# A helical minibinder against the RuvABC endonuclease subunit

## The starting design

The starting design is an 85-residue minibinder that lays two helices against the endonuclease subunit of the Holliday junction resolvasome RuvABC from Hyphomicrobiales. All structures and binding effects described here are computed, and none has been tested by experiment.

Target sequence: MPVILGLDIATVTGFALYDTDASLSSIKTGLIKAEGNDAEQKAASIAMQMVKLITSTKDSEGRIGIDFIALEQPMRNVVSFKKTRQTLAGPVEENTINPNALQLSSLSGAVVGIIAAYRLPWVTIPSSTWRKHFLGMGRSPGFDRAAWKRVAVERCRALRITVKNADAAEAVGIAMAAEASQEFRYLKVGRAAA

Starting binder: HSREEDRKENREVIPILKGDLKTLLKFRKENIEFIAFLIAMLKSGKPGKEERKQIEKSLEEVIKVLIVVLEDINDYISDIEMYMQ

Co-folded model of the target and the binder:
């Protein structure tokens, strides 16, 4: 009965709908493409697509078909530097941040904002945690991002889970790791009483 | 999903990734130019002792950011290559 939505938030966001009472081959995956000319427009785009995804799961009684949501924990340490910009009022010192980090922060905030507005319970899961659960290893010296994506795809194939690409495969890993979380276990105890 | 539908979806992702990559490449270029400016100031001999310390701190900080940006650029390139079949 409990359905977990796993999300790998980025400009191209992978998602996985994992019905914990069904076979792994029934996991549904897809992508959300954040469109726009800047971080704010992309955040608005992903927010609207999150609403569409959530509402698309409604049953005949209008109940949302997602019981729990899992996100990869965002990077907590963002570096910046100061750079002087000339203005009509003279020089102004500004913090300069990696534009990718700024964009990911905006996307994550937009997604969590939607989840909270729907009052859906959720958790963040560190990358090492879901990788250990899904892949059997949470860290591997020398692995770059492409290597991690490749092994996630291979793991989905071994489990007979259909994925379109590597971002969807990582979303599956996040959703499956969420099943072991304390937050989800607590939710299952409460729903069993219902 | 057929292989053709998967390839179509992957091709639709590539322009989105290229847009993000273009932003990172522009950021890299602008801040390599900033590094060159800071180095020229240090070489000029004009900055005093405290100014040199501030410039050296700024140089360290921008380099730390650019290391992450270079990793992100590589990640976008690898993703684009993965989706081009």
């Amino acid at each position: 009965m409990p359905v977990i939505l796993g999300l790998d938030i980025a400009t191209v966001t992978g998602f996985a709908l994992y019905d914990t009472d069904a076979s792994l081959s029934s996991i549904k995956t897809g992508l959300i493409k954040a469109e726009g000319n800047d971080a704010e427009q992309k955040a608005a785009s992903i927010a609207m697509q999150m609403v569409k995804l959530i509402t698309s799961t409604k049953d005949s009684e209008g109940r949302i078909g997602i019981d729990f949501i899992a996100l990869e924990q965002p990077m907590r340490n963002v570096v910046s530097f100061k750079k002087t910009r000339q203005t009509l009022a003279g020089p102004v010192e500004e913090n300069t941040i990696n534009p990718n980090a700024l964009q990911l922060s905006s996307l994550s905030g937009a997604v969590v904002g939607i989840i909270a507005a729907y009052r859906l319970p959720w958790v963040t899961i560190p990358s090492s945690t879901w990788r250990k659960h899904f892949l059997g290893m949470g860290r591997s010296p020398g692995f770059d991002r492409a290597a991690w994506k490749r092994v996630a795809v291979e793991r989905c194939r071994a489990l007979r889970i259909t994925v379109k690409n590597a971002d969807a495969a990582e979303a599956v890993g996040i959703a499956m790791a969420a099943e072991a979380s304390q937050e989800f276990r607590y939710l299952k105890v409460g729903r069993a009483a219902a | 999903h057929s292989r053709e539908e998967d390839r179509k979806e992957n091709r639709e992702v590539i322009p989105i990734l290229k847009g993000d990559l273009k932003t990172l490449l522009k950021f890299r270029k602008e801040n390599i130019e900033f590094i060159a400016f800071l180095i020229a100031m240090l070489k000029s001999g004009k900055p005093g002792k405290e100014e040199r310390k501030q410039i050296e701190k700024s140089l360290e900080e921008v380099i730390k950011v650019l290391i992450v940006v270079l990793e992100d650029i590589n990640d976008y390139i690898s993703d684009i290559e993965m989706y081009m079949q």

Binder helix 1 runs from target K164 and K33, past T11 and P99, to the strand carrying F81 and K83. Helix 2 returns from target F81, over N98 and N100, to the basic pair R145 and K149. Each mutant is compared with the parent sequence, meaning the best design up to that point.

## The surface around target P99 and F81

L24V shortens a helix 1 leucine that rests on target P99. The modeled complex suggests that binding is essentially unchanged, and the substitution is not kept. The valine leaves P99 and only grazes target N100, so the leucine's contact appears dispensable.

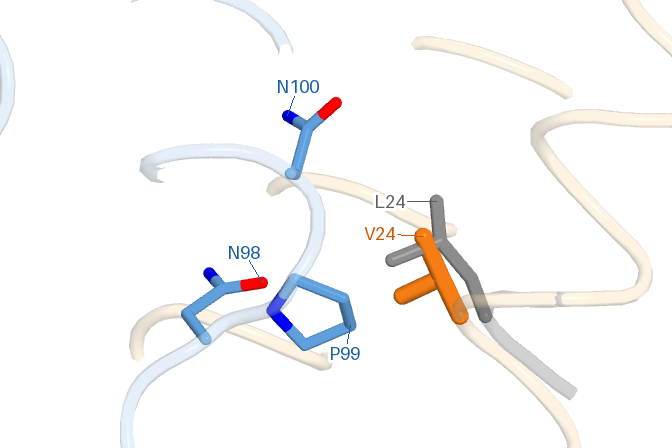
L24V beside target N98, P99 and N100, with the old side chain in gray, the new one in orange and target residues in blue. In every panel, a dashed line is a polar contact in that particular model; some don't hold up in repeat predictions, and the text doesn't count them.

V69Y replaces a helix 2 valine that sits against target N98. The predicted effect is strongly detrimental. The tyrosine still reaches N98, but binder F27 and N31 lose their packing with target F81. The ring is probably too large for this site and disturbs its neighbors.

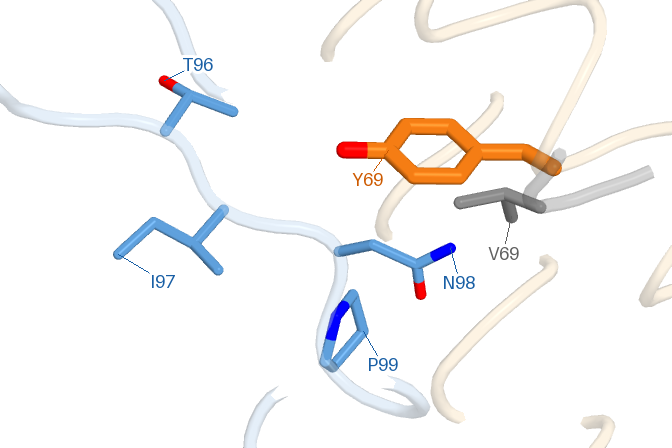
V69Y with target T96, I97, N98 and P99.

N31L/V62M changes two residues that flank target F81, of which binder N31 also hydrogen-bonds to target K83. One would expect this mutant to bind much more weakly than the parent sequence. Both new side chains touch F81, but leucine cannot make the hydrogen bond, and binder E61 loses its contact with F81. The lost bond is a plausible cause, although the substitutions are not tested separately.

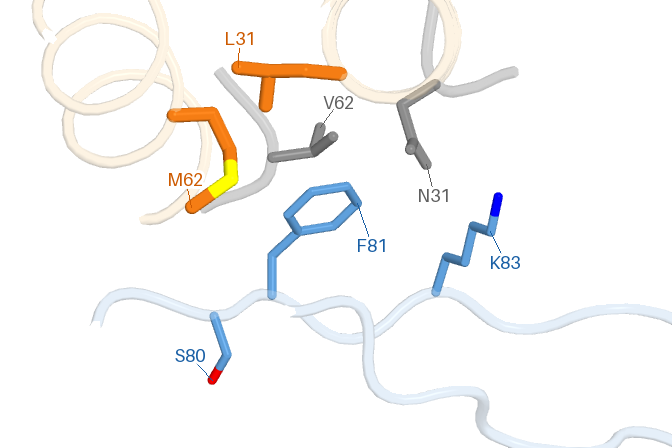
N31L/V62M with target S80, F81 and K83.

S58N lengthens a helix 2 serine that has no stable contact with the target. The model suggests tighter binding, and the mutant becomes the parent sequence. The asparagine just reaches target F81 and K82. It may extend the interface along the strand, though such light contact explains the gain only in part.

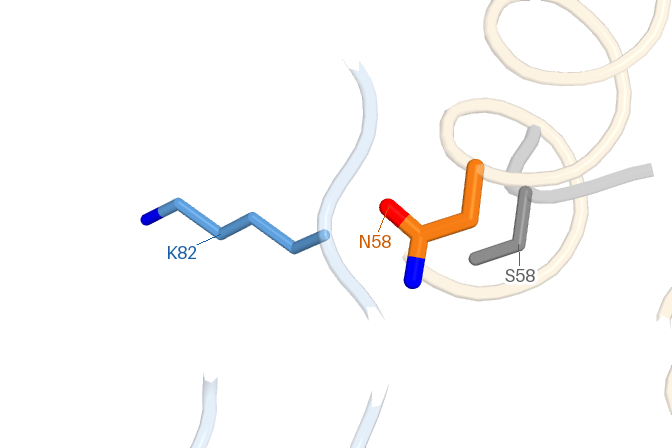
S58N near target K82.

F34Y/E61D/V62L alters three residues that lie against target F81, with binder F34 also touching target K83. The combination is predicted to be beneficial, and all three substitutions are carried forward. Y34 keeps the K83 contact but leaves F81, L62 stays on F81, and D61 meets both F81 and V79. Binder N58 now lies against target K82, and binder K64 against target V79. Broader coverage of this segment may account for the gain, which cannot be assigned to one substitution.

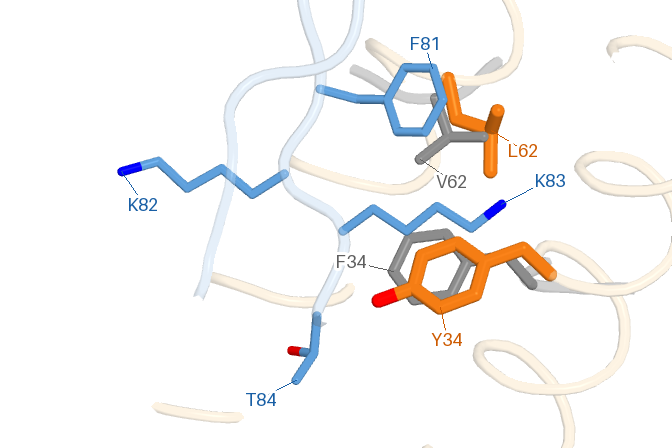
F34Y and V62L with target F81, K82, K83 and T84.

## The target's N98–N100 segment and the ends of the interface

Y76K replaces a helix 2 tyrosine that hydrogen-bonds to target N100. The mutant is expected to bind about as tightly as the parent sequence, and is not adopted. The lysine only brushes target T11 and N100, which suggests that the hydrogen bond contributes little.

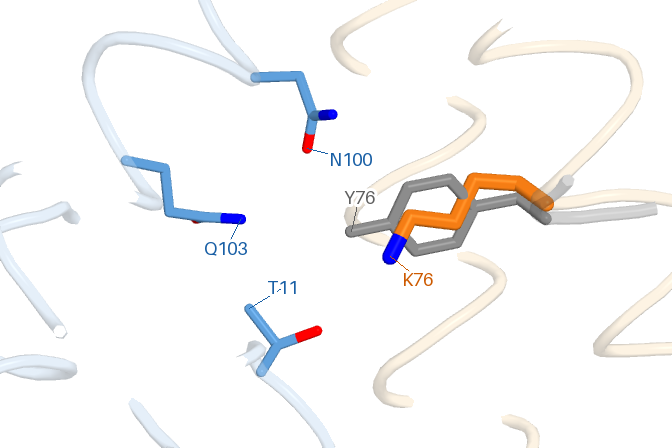
Y76K with target T11, N100 and Q103.

H1E/N31Y changes the N-terminal histidine, which hydrogen-bonds to target K164, and the asparagine that meets target F81 and K83. The modeled complex points to much looser binding. E1 finds no lasting partner. Y31 trades the K83 bond for one to the target I97 backbone and touches F81 and T96, while binder T23 and L24 come off target P99 and binder F27 comes off F81. The ring may crowd out existing contacts, but H1E could share the cost.

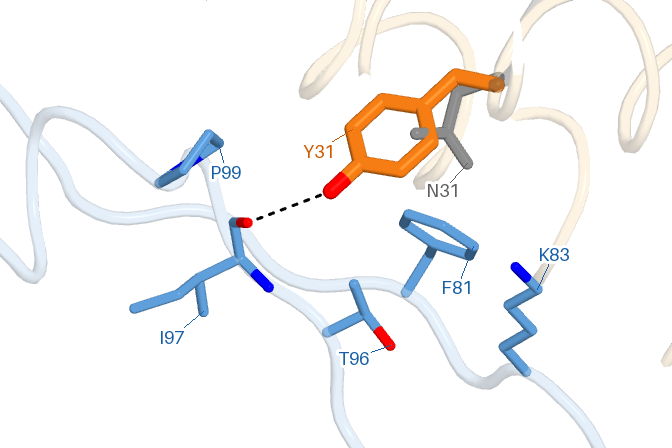
N31Y with target F81, K83, T96, I97 and P99.

L17Y/F27H/V69N makes three nonpolar positions more polar. In the parent sequence, L17 touches target V12, F27 spans target F81, T96, I97 and P99, and V69 meets target N98. The computed effect on binding is detrimental. Y17 keeps V12 and adds hydrogen bonds to target K149 and D167, but H27 retains only P99 and N69 scarcely reaches N98. The new bonds apparently do not make up for the lost packing.

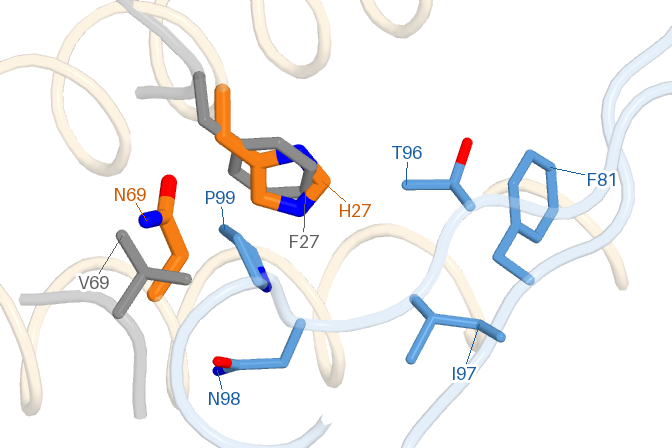
F27H and V69N with target F81, T96, I97, N98 and P99.

V69N alone places an amide where valine contacts target N98. One would expect weaker binding than with the parent sequence. The asparagine hydrogen-bonds to N98, yet binder F27 loses target F81 and binder Y76 loses its bond to target N100. Together with V69Y, this suggests that the site prefers a small nonpolar side chain. Because V69N is unfavorable by itself, the preceding result cannot be pinned on L17Y or F27H.

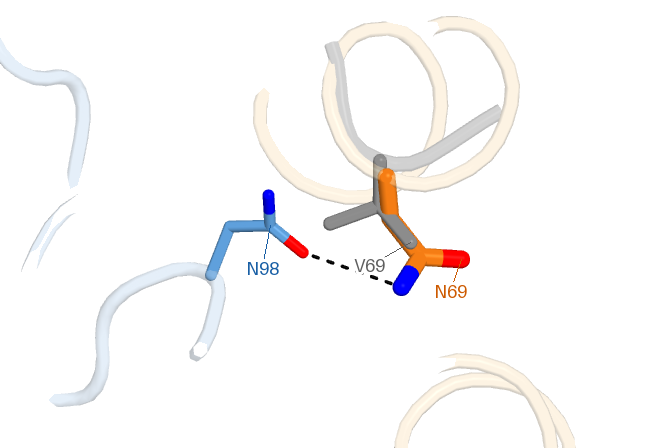
V69N beside target N98.

H1G/Y34I removes the histidine bonded to target K164 and the aromatic ring lying against target K83. The model indicates that binding loosens greatly. Neither new residue holds a contact, and binder N31 loses both F81 and K83 of the target. Isoleucine may be too short to support this end of the interface, though the loss of the histidine may also matter.

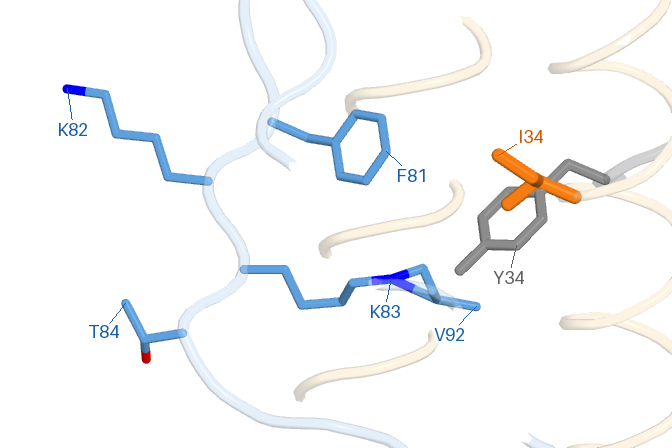
Y34I with target F81, K82, K83, T84 and V92.

## The basic patch and neighboring contacts

P15A/Y76F replaces a helix 1 proline that makes no stable target contact and removes the hydroxyl from the tyrosine bonded to target N100. The pair is predicted to be beneficial and enters the parent sequence. F76 rests against N100, and A15 still makes no contact. Along helix 1, E9 gains a salt bridge to target K33, I16 meets target V12, and L24 meets target N100. Alanine may allow a more regular helix, and the ring may suit N100 without its hydroxyl, but these effects are not separated.

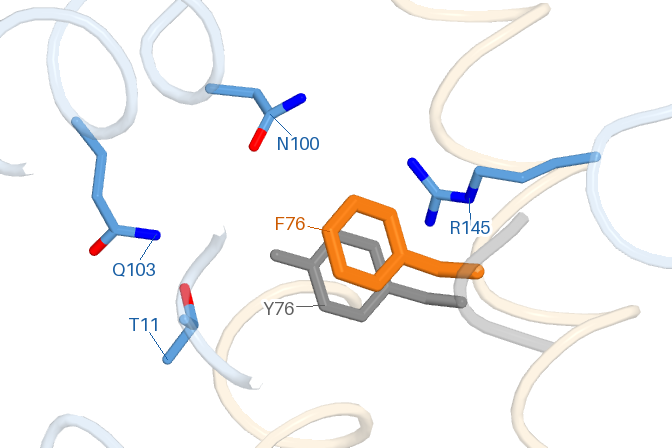
Y76F with target T11, N100, Q103 and R145.

T23M/N31F/D75Y enlarges three residues: T23 on target P99, N31 at target F81 and K83, and D75 against target R145. This mutant is expected to bind far more weakly than the parent sequence. M23 adds target N100, and Y75 adds packing and a hydrogen bond with target K149. However, F31 cannot bond to K83, binder F27 loses F81, and binder N58 loses target K82. Every mutant with a larger, less polar residue at position 31 loses the K83 bond and fares poorly, though always alongside other substitutions.

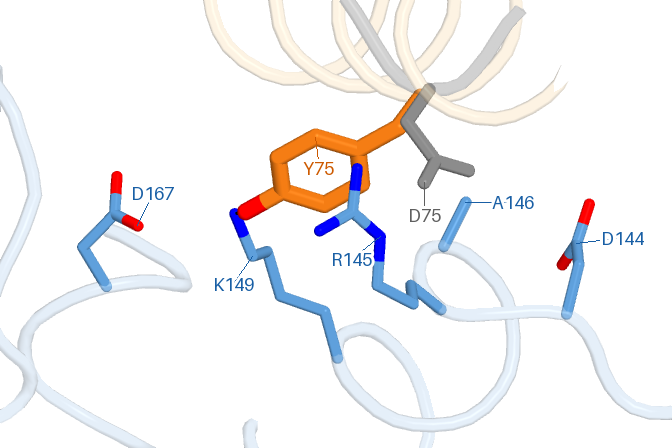
D75Y with target D144, R145, A146, K149 and D167.

F37K/N58D/D79E changes a phenylalanine with no stable target contact, the asparagine that now hydrogen-bonds to the target K82 backbone, and the aspartate that forms salt bridges with target R145 and K149. The modeled complex suggests much looser binding. K37 makes no contact, and D58 leaves K82 for F81. E79 touches K149 but loses the salt bridges and approaches the like charge of target D167. Both conservative substitutions thus give up polar contacts, suggesting that exact geometry matters, although F37K may also contribute.

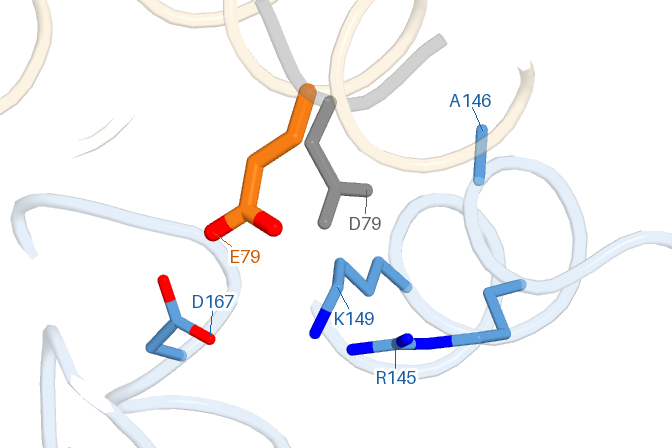
D79E with target R145, A146, K149 and D167.

E30D shortens a helix 1 glutamate that only skims target K83. The predicted effect is inconsequential, and the parent sequence stands. The aspartate makes the same marginal contact, consistent with a peripheral position.

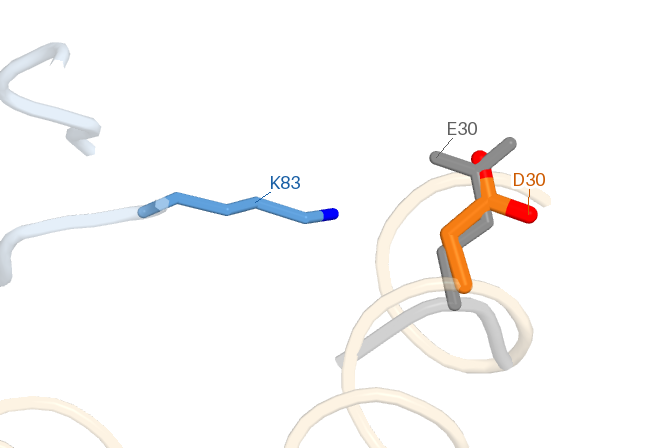
E30D near target K83.

Y34L/D79F replaces the tyrosine that lies against target K83 and hydrogen-bonds to the target T84 backbone, along with the aspartate paired with target R145 and K149. One would expect far weaker binding than with the parent sequence. The model cannot place this mutant reliably, so its contacts are unknown. Neither side chain can reproduce the original polar interactions, which may loosen two distant parts of the interface at once.

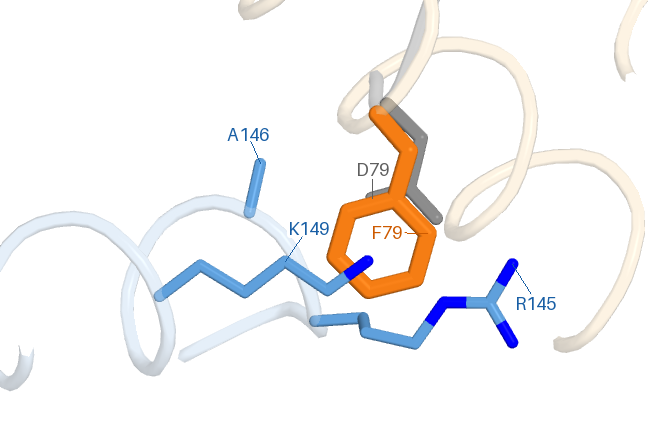
D79F with target R145, A146 and K149, shown by laying the mutant onto the pose of the parent sequence.

## The resulting design

The best design carries P15A/F34Y/S58N/E61D/V62L/Y76F. It is predicted to bind far better than the starting design, and its interface is modeled with confidence.

Final binder: HSREEDRKENREVIAILKGDLKTLLKFRKENIEYIAFLIAMLKSGKPGKEERKQIEKNLEDLIKVLIVVLEDINDFISDIEMYMQ

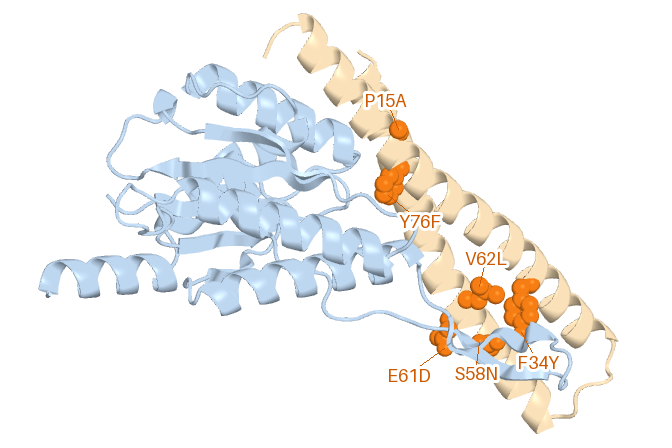
The whole final complex, with the target in pale blue, the binder in pale orange and the side chains that differ from the start as orange spheres.

## What the target favors

The predictions favor a binder that surrounds target F81 and follows the adjoining strand. Binder F27, D61, L62 and V65 supply the packing, and asparagine at 58 extends it to target K82. The best design also keeps asparagine at 31 and an aromatic residue at 34, both at target K83, though the evidence for these comes from combined substitutions.

Against target N98, the models favor a small nonpolar residue at binder position 69. Beside target N100, position 76 accommodates phenylalanine and needs no hydrogen bond. Alanine at 15 accompanies a predicted gain, while positions 24 and 30 tolerate shorter side chains.

Acidic binder residues meet the target's basic ones: D6 pairs with K164, E9 and E12 with K33, D20 with K42, and D79 with R145 and K149. Of these, only D79 is varied, and both mutants that replace it, each with other changes, are predicted to bind much more weakly.

The predictions argue against a bulky or polar residue at 69 and, less directly, against large hydrophobic residues at 31, aliphatic residues at 34 and a longer acid at 79. New hydrogen bonds do not appear to compensate for disturbed packing around target F81.